The binder covers a mixed surface on a YCII-related domain-containing protein from Actinomycetota. A target helix presents leucine and phenylalanine side chains flanked by acidic residues, and neighbouring strands and loops complete the patch.

Target sequence: MNGALIVTWGSNVPGREAKGLEVFGKALAHFDELAKKGRIHGHKEYLTLTGNADQLAGVMVIEGPVEELVKIQTEEATRTLLIEGASIAKNFTATIASGGDEQTLTQEIGLFTKTQQNLGYM

Starting minibinder, 85 residues: SENERIKEMIRELYEILRELIEELKQAPQSEKQRITDQIMKVLQLIAILLNKLELNNEPFEEEGEFEEFQEEFFGYLPADRARNQ

The binder's second helix makes most of the contacts, while its third lies against the target around Pro14, Glu17 and Leu21. Every structure and effect described here is computed, from predicted complexes assessed at their interface, rather than measured.

The first design swaps leucine 45 to tyrosine and glutamine 85 to serine. Binder Leu45, in the second helix, rests on target Leu47, and Gln85 at the binder's tail grazes target Arg16. Under this variant, interaction with the target is predicted to be disfavoured. The binder cannot be placed reliably, so there are no new contacts to interpret, and neither swap can be blamed alone. The starting sequence remains the current lead.

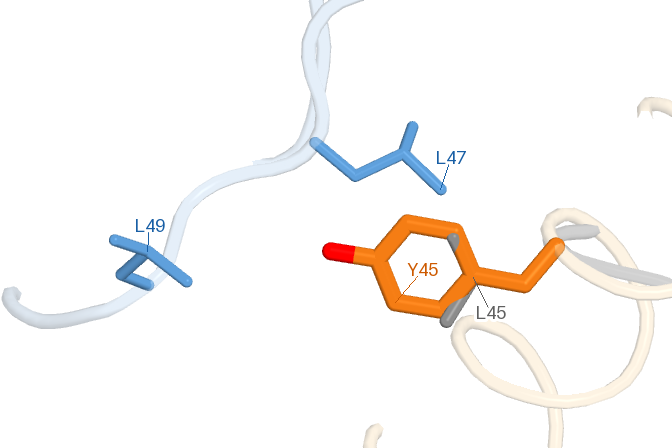
Leucine 45 to tyrosine beside target Leu47 and Leu49, with the old side chain gray, the new one orange and target residues blue. Throughout, dashed lines are the polar contacts of just the one model drawn; only those that persist from model to model count as bonds in the text.

Next is aspartate 37 to asparagine, in the second helix, where the aspartate sits near the like charge of target Asp54. With this swap, predicted affinity holds steady. Asn37 only brushes target Ser11, Ala53 and Asp54, which suggests the repulsion costs little. The swap is not kept.

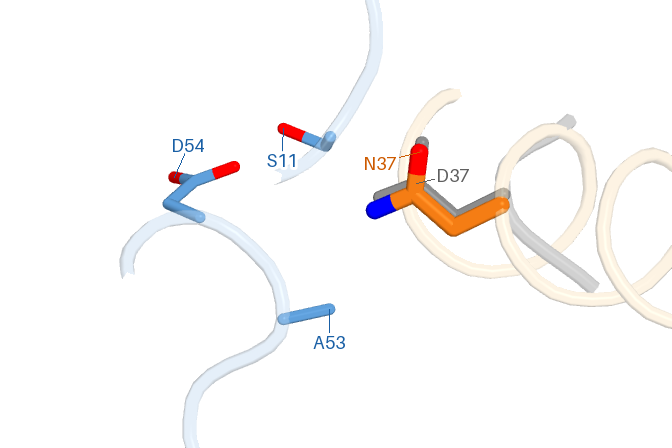
Aspartate 37 to asparagine, with target Ser11, Ala53 and Asp54.

Glutamine 85 to glutamate changes the tail residue that grazes target Arg16. The swap leaves modelled affinity about the same. Glu85 finds no lasting partner, perhaps because the chain end is too mobile to hold a salt bridge, and the glutamine stays.

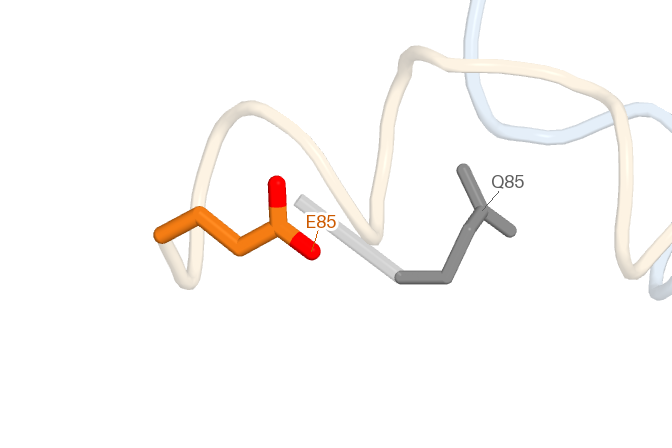
Glutamine 85 to glutamate, with the old binder overlaid on the new pose.

Proline 78 to glutamate alters a third-helix position with no consistent target contact. Under this variant, interaction is predicted to be strongly favoured, and it becomes the current lead. Glu78 has no steady contact either, but binder Lys41 shifts from target Leu47 to Ala57 and gains a further hydrogen bond to target Thr48. Proline lacks the backbone NH that a helix uses for hydrogen bonding, so replacing it plausibly regularises the helix and lets the binder seat better.

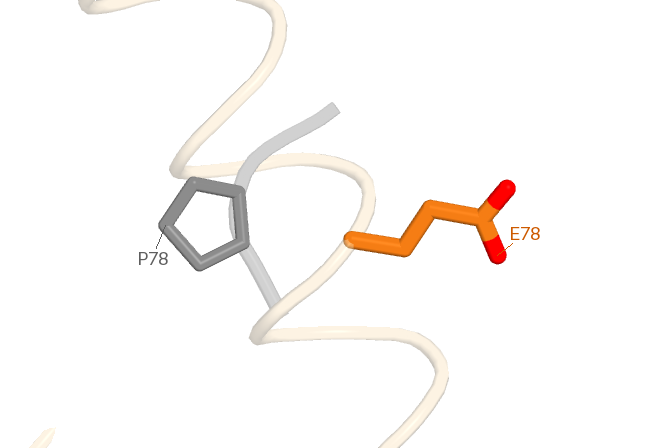
Proline 78 to glutamate, with no target residue near enough to draw.

Arginine 81 to leucine replaces a third-helix residue that lies on target Pro14 and forms a salt bridge with target Glu17. With the binder modified this way, its computed affinity falls. Leu81 keeps neither contact, probably because it is shorter and uncharged.

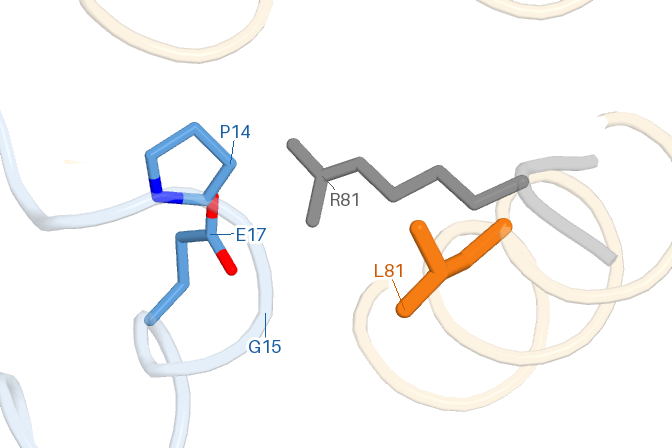
Arginine 81 to leucine, with target Pro14, Gly15 and Glu17.

Leucine 45 to asparagine revisits the side chain resting on target Leu47. The swap compromises predicted affinity. Asn45 only skims Leu47, and a polar amide, which is costly to strip of water, may be a poor neighbour for that hydrophobic side chain.

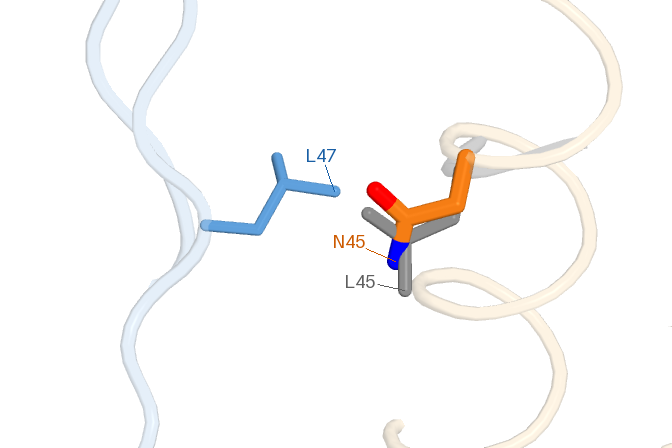
Leucine 45 to asparagine, beside target Leu47.

Lysine 41 to phenylalanine changes the second-helix residue that hydrogen bonds to target Thr48, including its backbone, and leans on target Ala57. Interaction is expected to be disfavoured under this variant. Phe41 lies against target Leu47, Thr48 and Leu49, but the ring's packing apparently does not repay the lost hydrogen bonds.

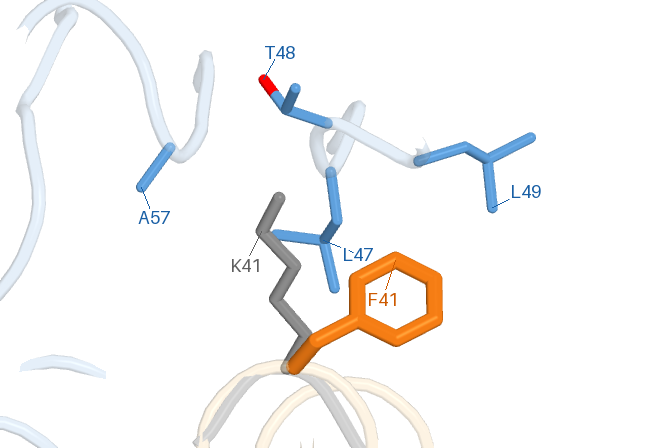
Lysine 41 to phenylalanine, with target Leu47, Thr48, Leu49 and Ala57.

Arginine 81 to glutamine puts a neutral polar group in place of the partner of target Pro14 and Glu17. Through this swap, modelled affinity drops. Gln81 makes only glancing contact with target Pro14, Gly15 and Glu17. Taken with the leucine result, this suggests that the position needs arginine's charge, its reach, or both.

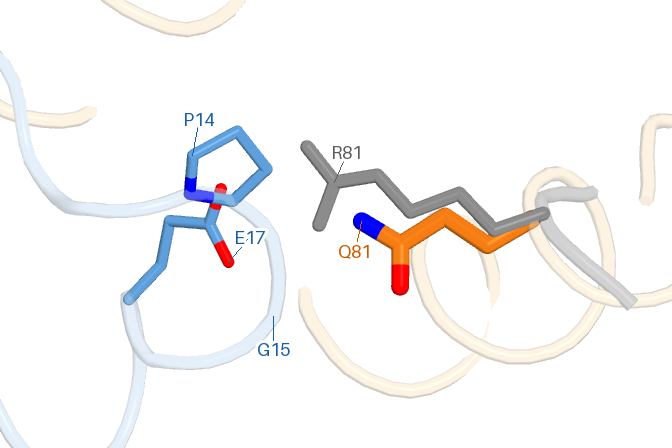
Arginine 81 to glutamine, with target Pro14, Gly15 and Glu17.

Leucine 77 to arginine changes a third-helix residue that sits against target Glu17. The swap severely compromises predicted affinity. Despite the nearby acid, Arg77 holds no target contact. Binder Lys41 slips back to target Leu47, losing Ala57 and its added Thr48 bond, while binder Thr36 and Met40 settle onto target Glu17 and Leu21 respectively. Such scattered changes suggest the leucine helps set how the whole binder sits.

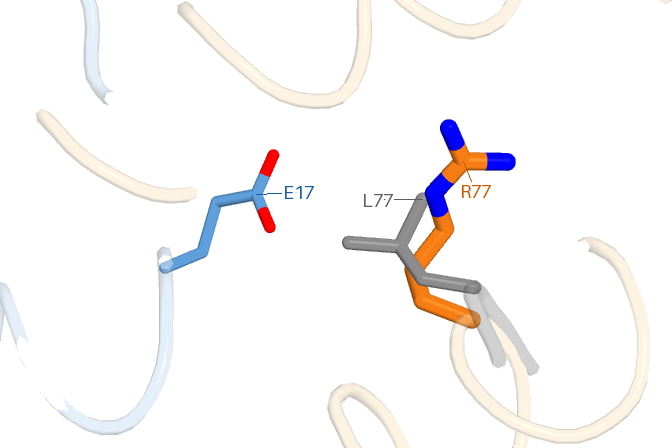
Leucine 77 to arginine, near target Glu17.

Leucine 43 to isoleucine reshapes a second-helix side chain that touches target Leu21. Under this variant, interaction is computed to be disfavoured. Ile43 still meets Leu21, so the contacts do not explain the loss, though branching next to the backbone may suit the helix less well.

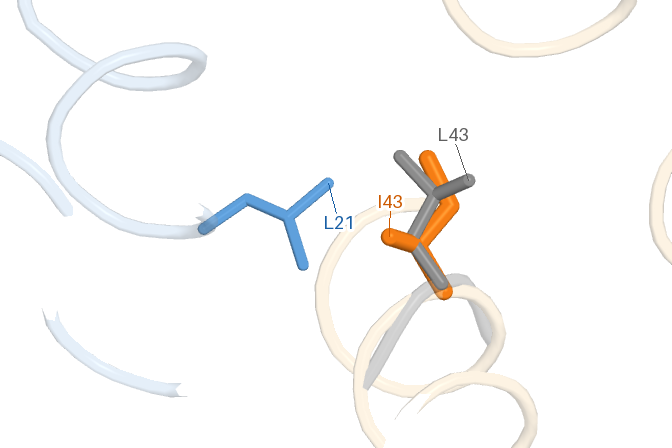
Leucine 43 to isoleucine, beside target Leu21.

Further along that helix, asparagine 51 to tyrosine replaces a residue that rests on target Leu28 and hydrogen bonds to target Asp32. With this change, predicted affinity falls. Tyr51 also bonds to Asp32, but lies against it and target Ala29 instead of Leu28, while binder Met40 gains contact with target Leu21. The ring may be too long to serve Leu28 and Asp32 together.

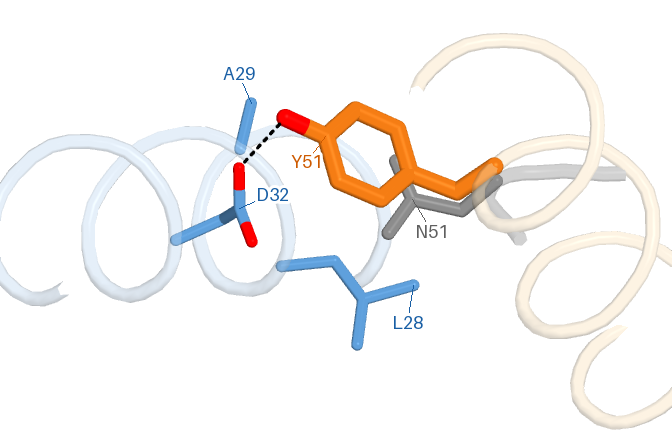
Asparagine 51 to tyrosine, with target Leu28, Ala29 and Asp32.

Threonine 36 to histidine alters a second-helix residue that only grazes target Glu17 in the current lead. The swap sharply cuts modelled affinity. His36 grazes Glu17 too, so its own contacts explain little. Elsewhere, binder Asp37 loses a hydrogen bond to target Ser11 and moves away from target Asp54, and binder Lys41 trades a bond to target Thr48 for contact with Leu47. The bulkier ring may be nudging this end of the helix out of place.

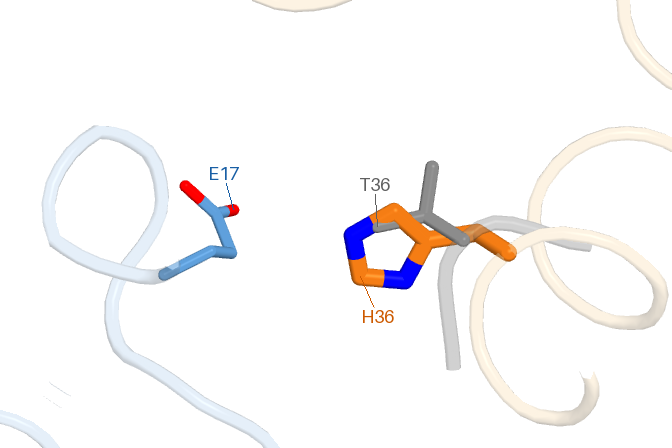
Threonine 36 to histidine, near target Glu17.

Methionine 40 to arginine, one turn along, changes a side chain lying on target Glu17. Under this variant, interaction is predicted to be strongly disfavoured. Arg40 reaches target Ser11 and Asn12, hydrogen bonding to Asn12 and the Gly10 backbone. Binder Lys41 loses target Ala57, and binder Asp37 draws away from target Asp54. Partly burying a charge probably costs more than the new bonds return.

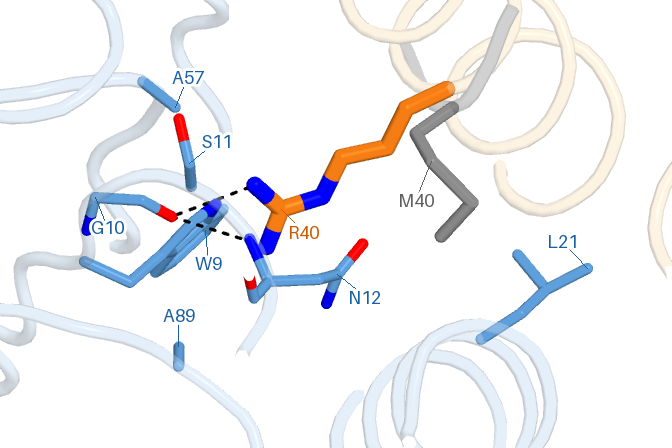
Methionine 40 to arginine, with target residues including Gly10, Ser11 and Asn12.

Leucine 45 to phenylalanine puts an aromatic ring at the contact with target Leu47. With the binder so modified, computed affinity declines. Phe45 keeps that contact, but binder Lys41 comes off target Ala57, hinting that extra bulk here disturbs the neighbouring fit.

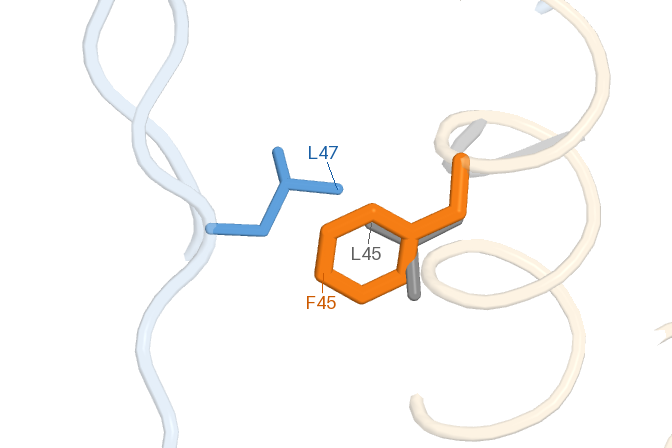
Leucine 45 to phenylalanine, beside target Leu47.

Another design pairs glutamine 44 to methionine with glutamate 71 to valine. Binder Gln44, in the second helix, lies against target Phe24 and Leu47, while Glu71, in the third, has no regular target contact. The pair boosts predicted affinity, and both swaps join Glu78 in the current lead. Met44 touches the same target residues, and Val71 still has no steady partner. A flexible nonpolar chain plausibly suits those hydrophobic neighbours better than an amide, but neither swap is tested alone, so the credit cannot be assigned.

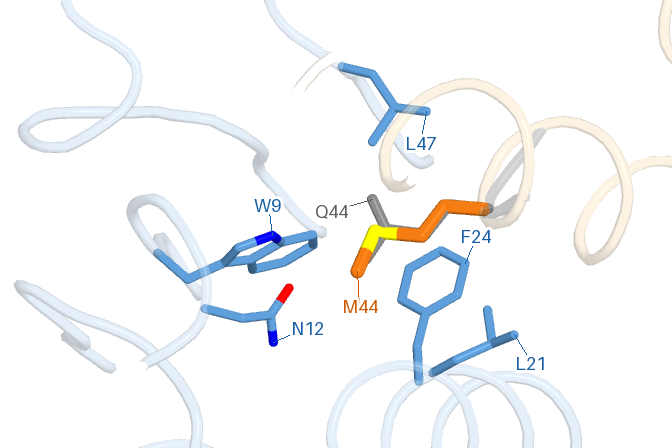
Glutamine 44 to methionine, with target residues including Leu21, Phe24 and Leu47.

Leucine 45 to alanine shortens a side chain that now only brushes target Leu47. Under this variant, interaction is predicted to be favoured, making it the current lead. Ala45 brushes Leu47 as well, so the contacts give no clear cause. Alanine is small, nonpolar and helix-friendly, which may avoid both the bulk of the aromatics and the polarity of asparagine.

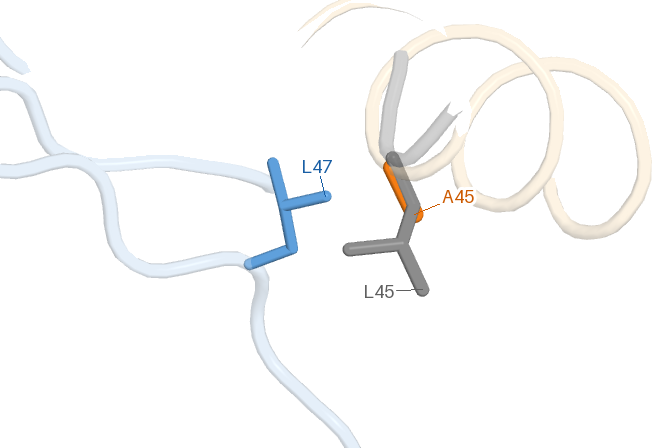
Leucine 45 to alanine, beside target Leu47.

Glutamate 22 to glutamine removes a charge from the binder's first helix, at a position with no stable target contact. Through this swap, expected affinity holds steady. Gln22 likewise makes no lasting contact, which probably explains the indifference, and the swap is not kept.

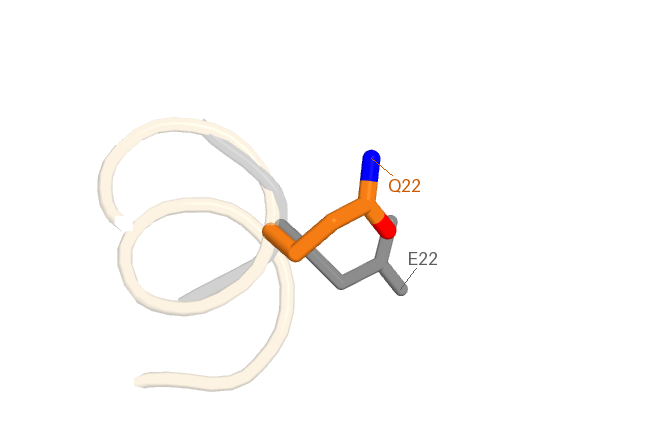
Glutamate 22 to glutamine, with no target residue near enough to draw.

The best design overall carries glutamine 44 to methionine, leucine 45 to alanine, glutamate 71 to valine and proline 78 to glutamate. It is predicted to bind far better than the start, with a confidently modelled interface.

Final sequence: SENERIKEMIRELYEILRELIEELKQAPQSEKQRITDQIMKVLMAIAILLNKLELNNEPFEEEGEFEEFQVEFFGYLEADRARNQ

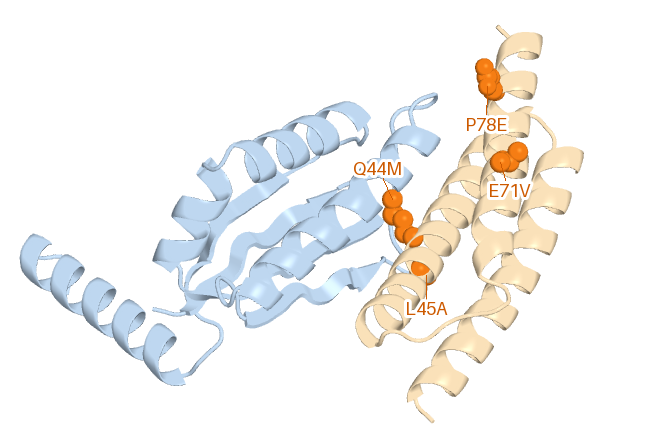
The final complex, with the target pale blue, the binder pale orange and side chains that differ from the start as orange spheres.

For this target, the predictions favour a nonpolar centre on the binder. Leu43, Met44, Ala47, Ile48 and Phe74 cover target Leu21, Phe24 and Leu47, with leucine preferred to isoleucine at binder position 43. Methionine at 44 is supported only together with Val71. Beside it, position 45 does best as alanine, tested only with that pair present, and position 78 does much better with glutamate than with proline in its helix.

Around that centre, the predictions favour specific polar anchors: binder Lys41 for target Thr48, a compact Asn51 for target Asp32, and a long, positive Arg81 for target Glu17. The binder's other neighbours of Glu17 fare best left uncharged, as Met40, Leu77 and a small Thr36. The swaps to avoid are arginine at binder positions 40 or 77, histidine at 36, asparagine at 45, neutral replacements at 81, and aromatic rings at 41, 45 or 51.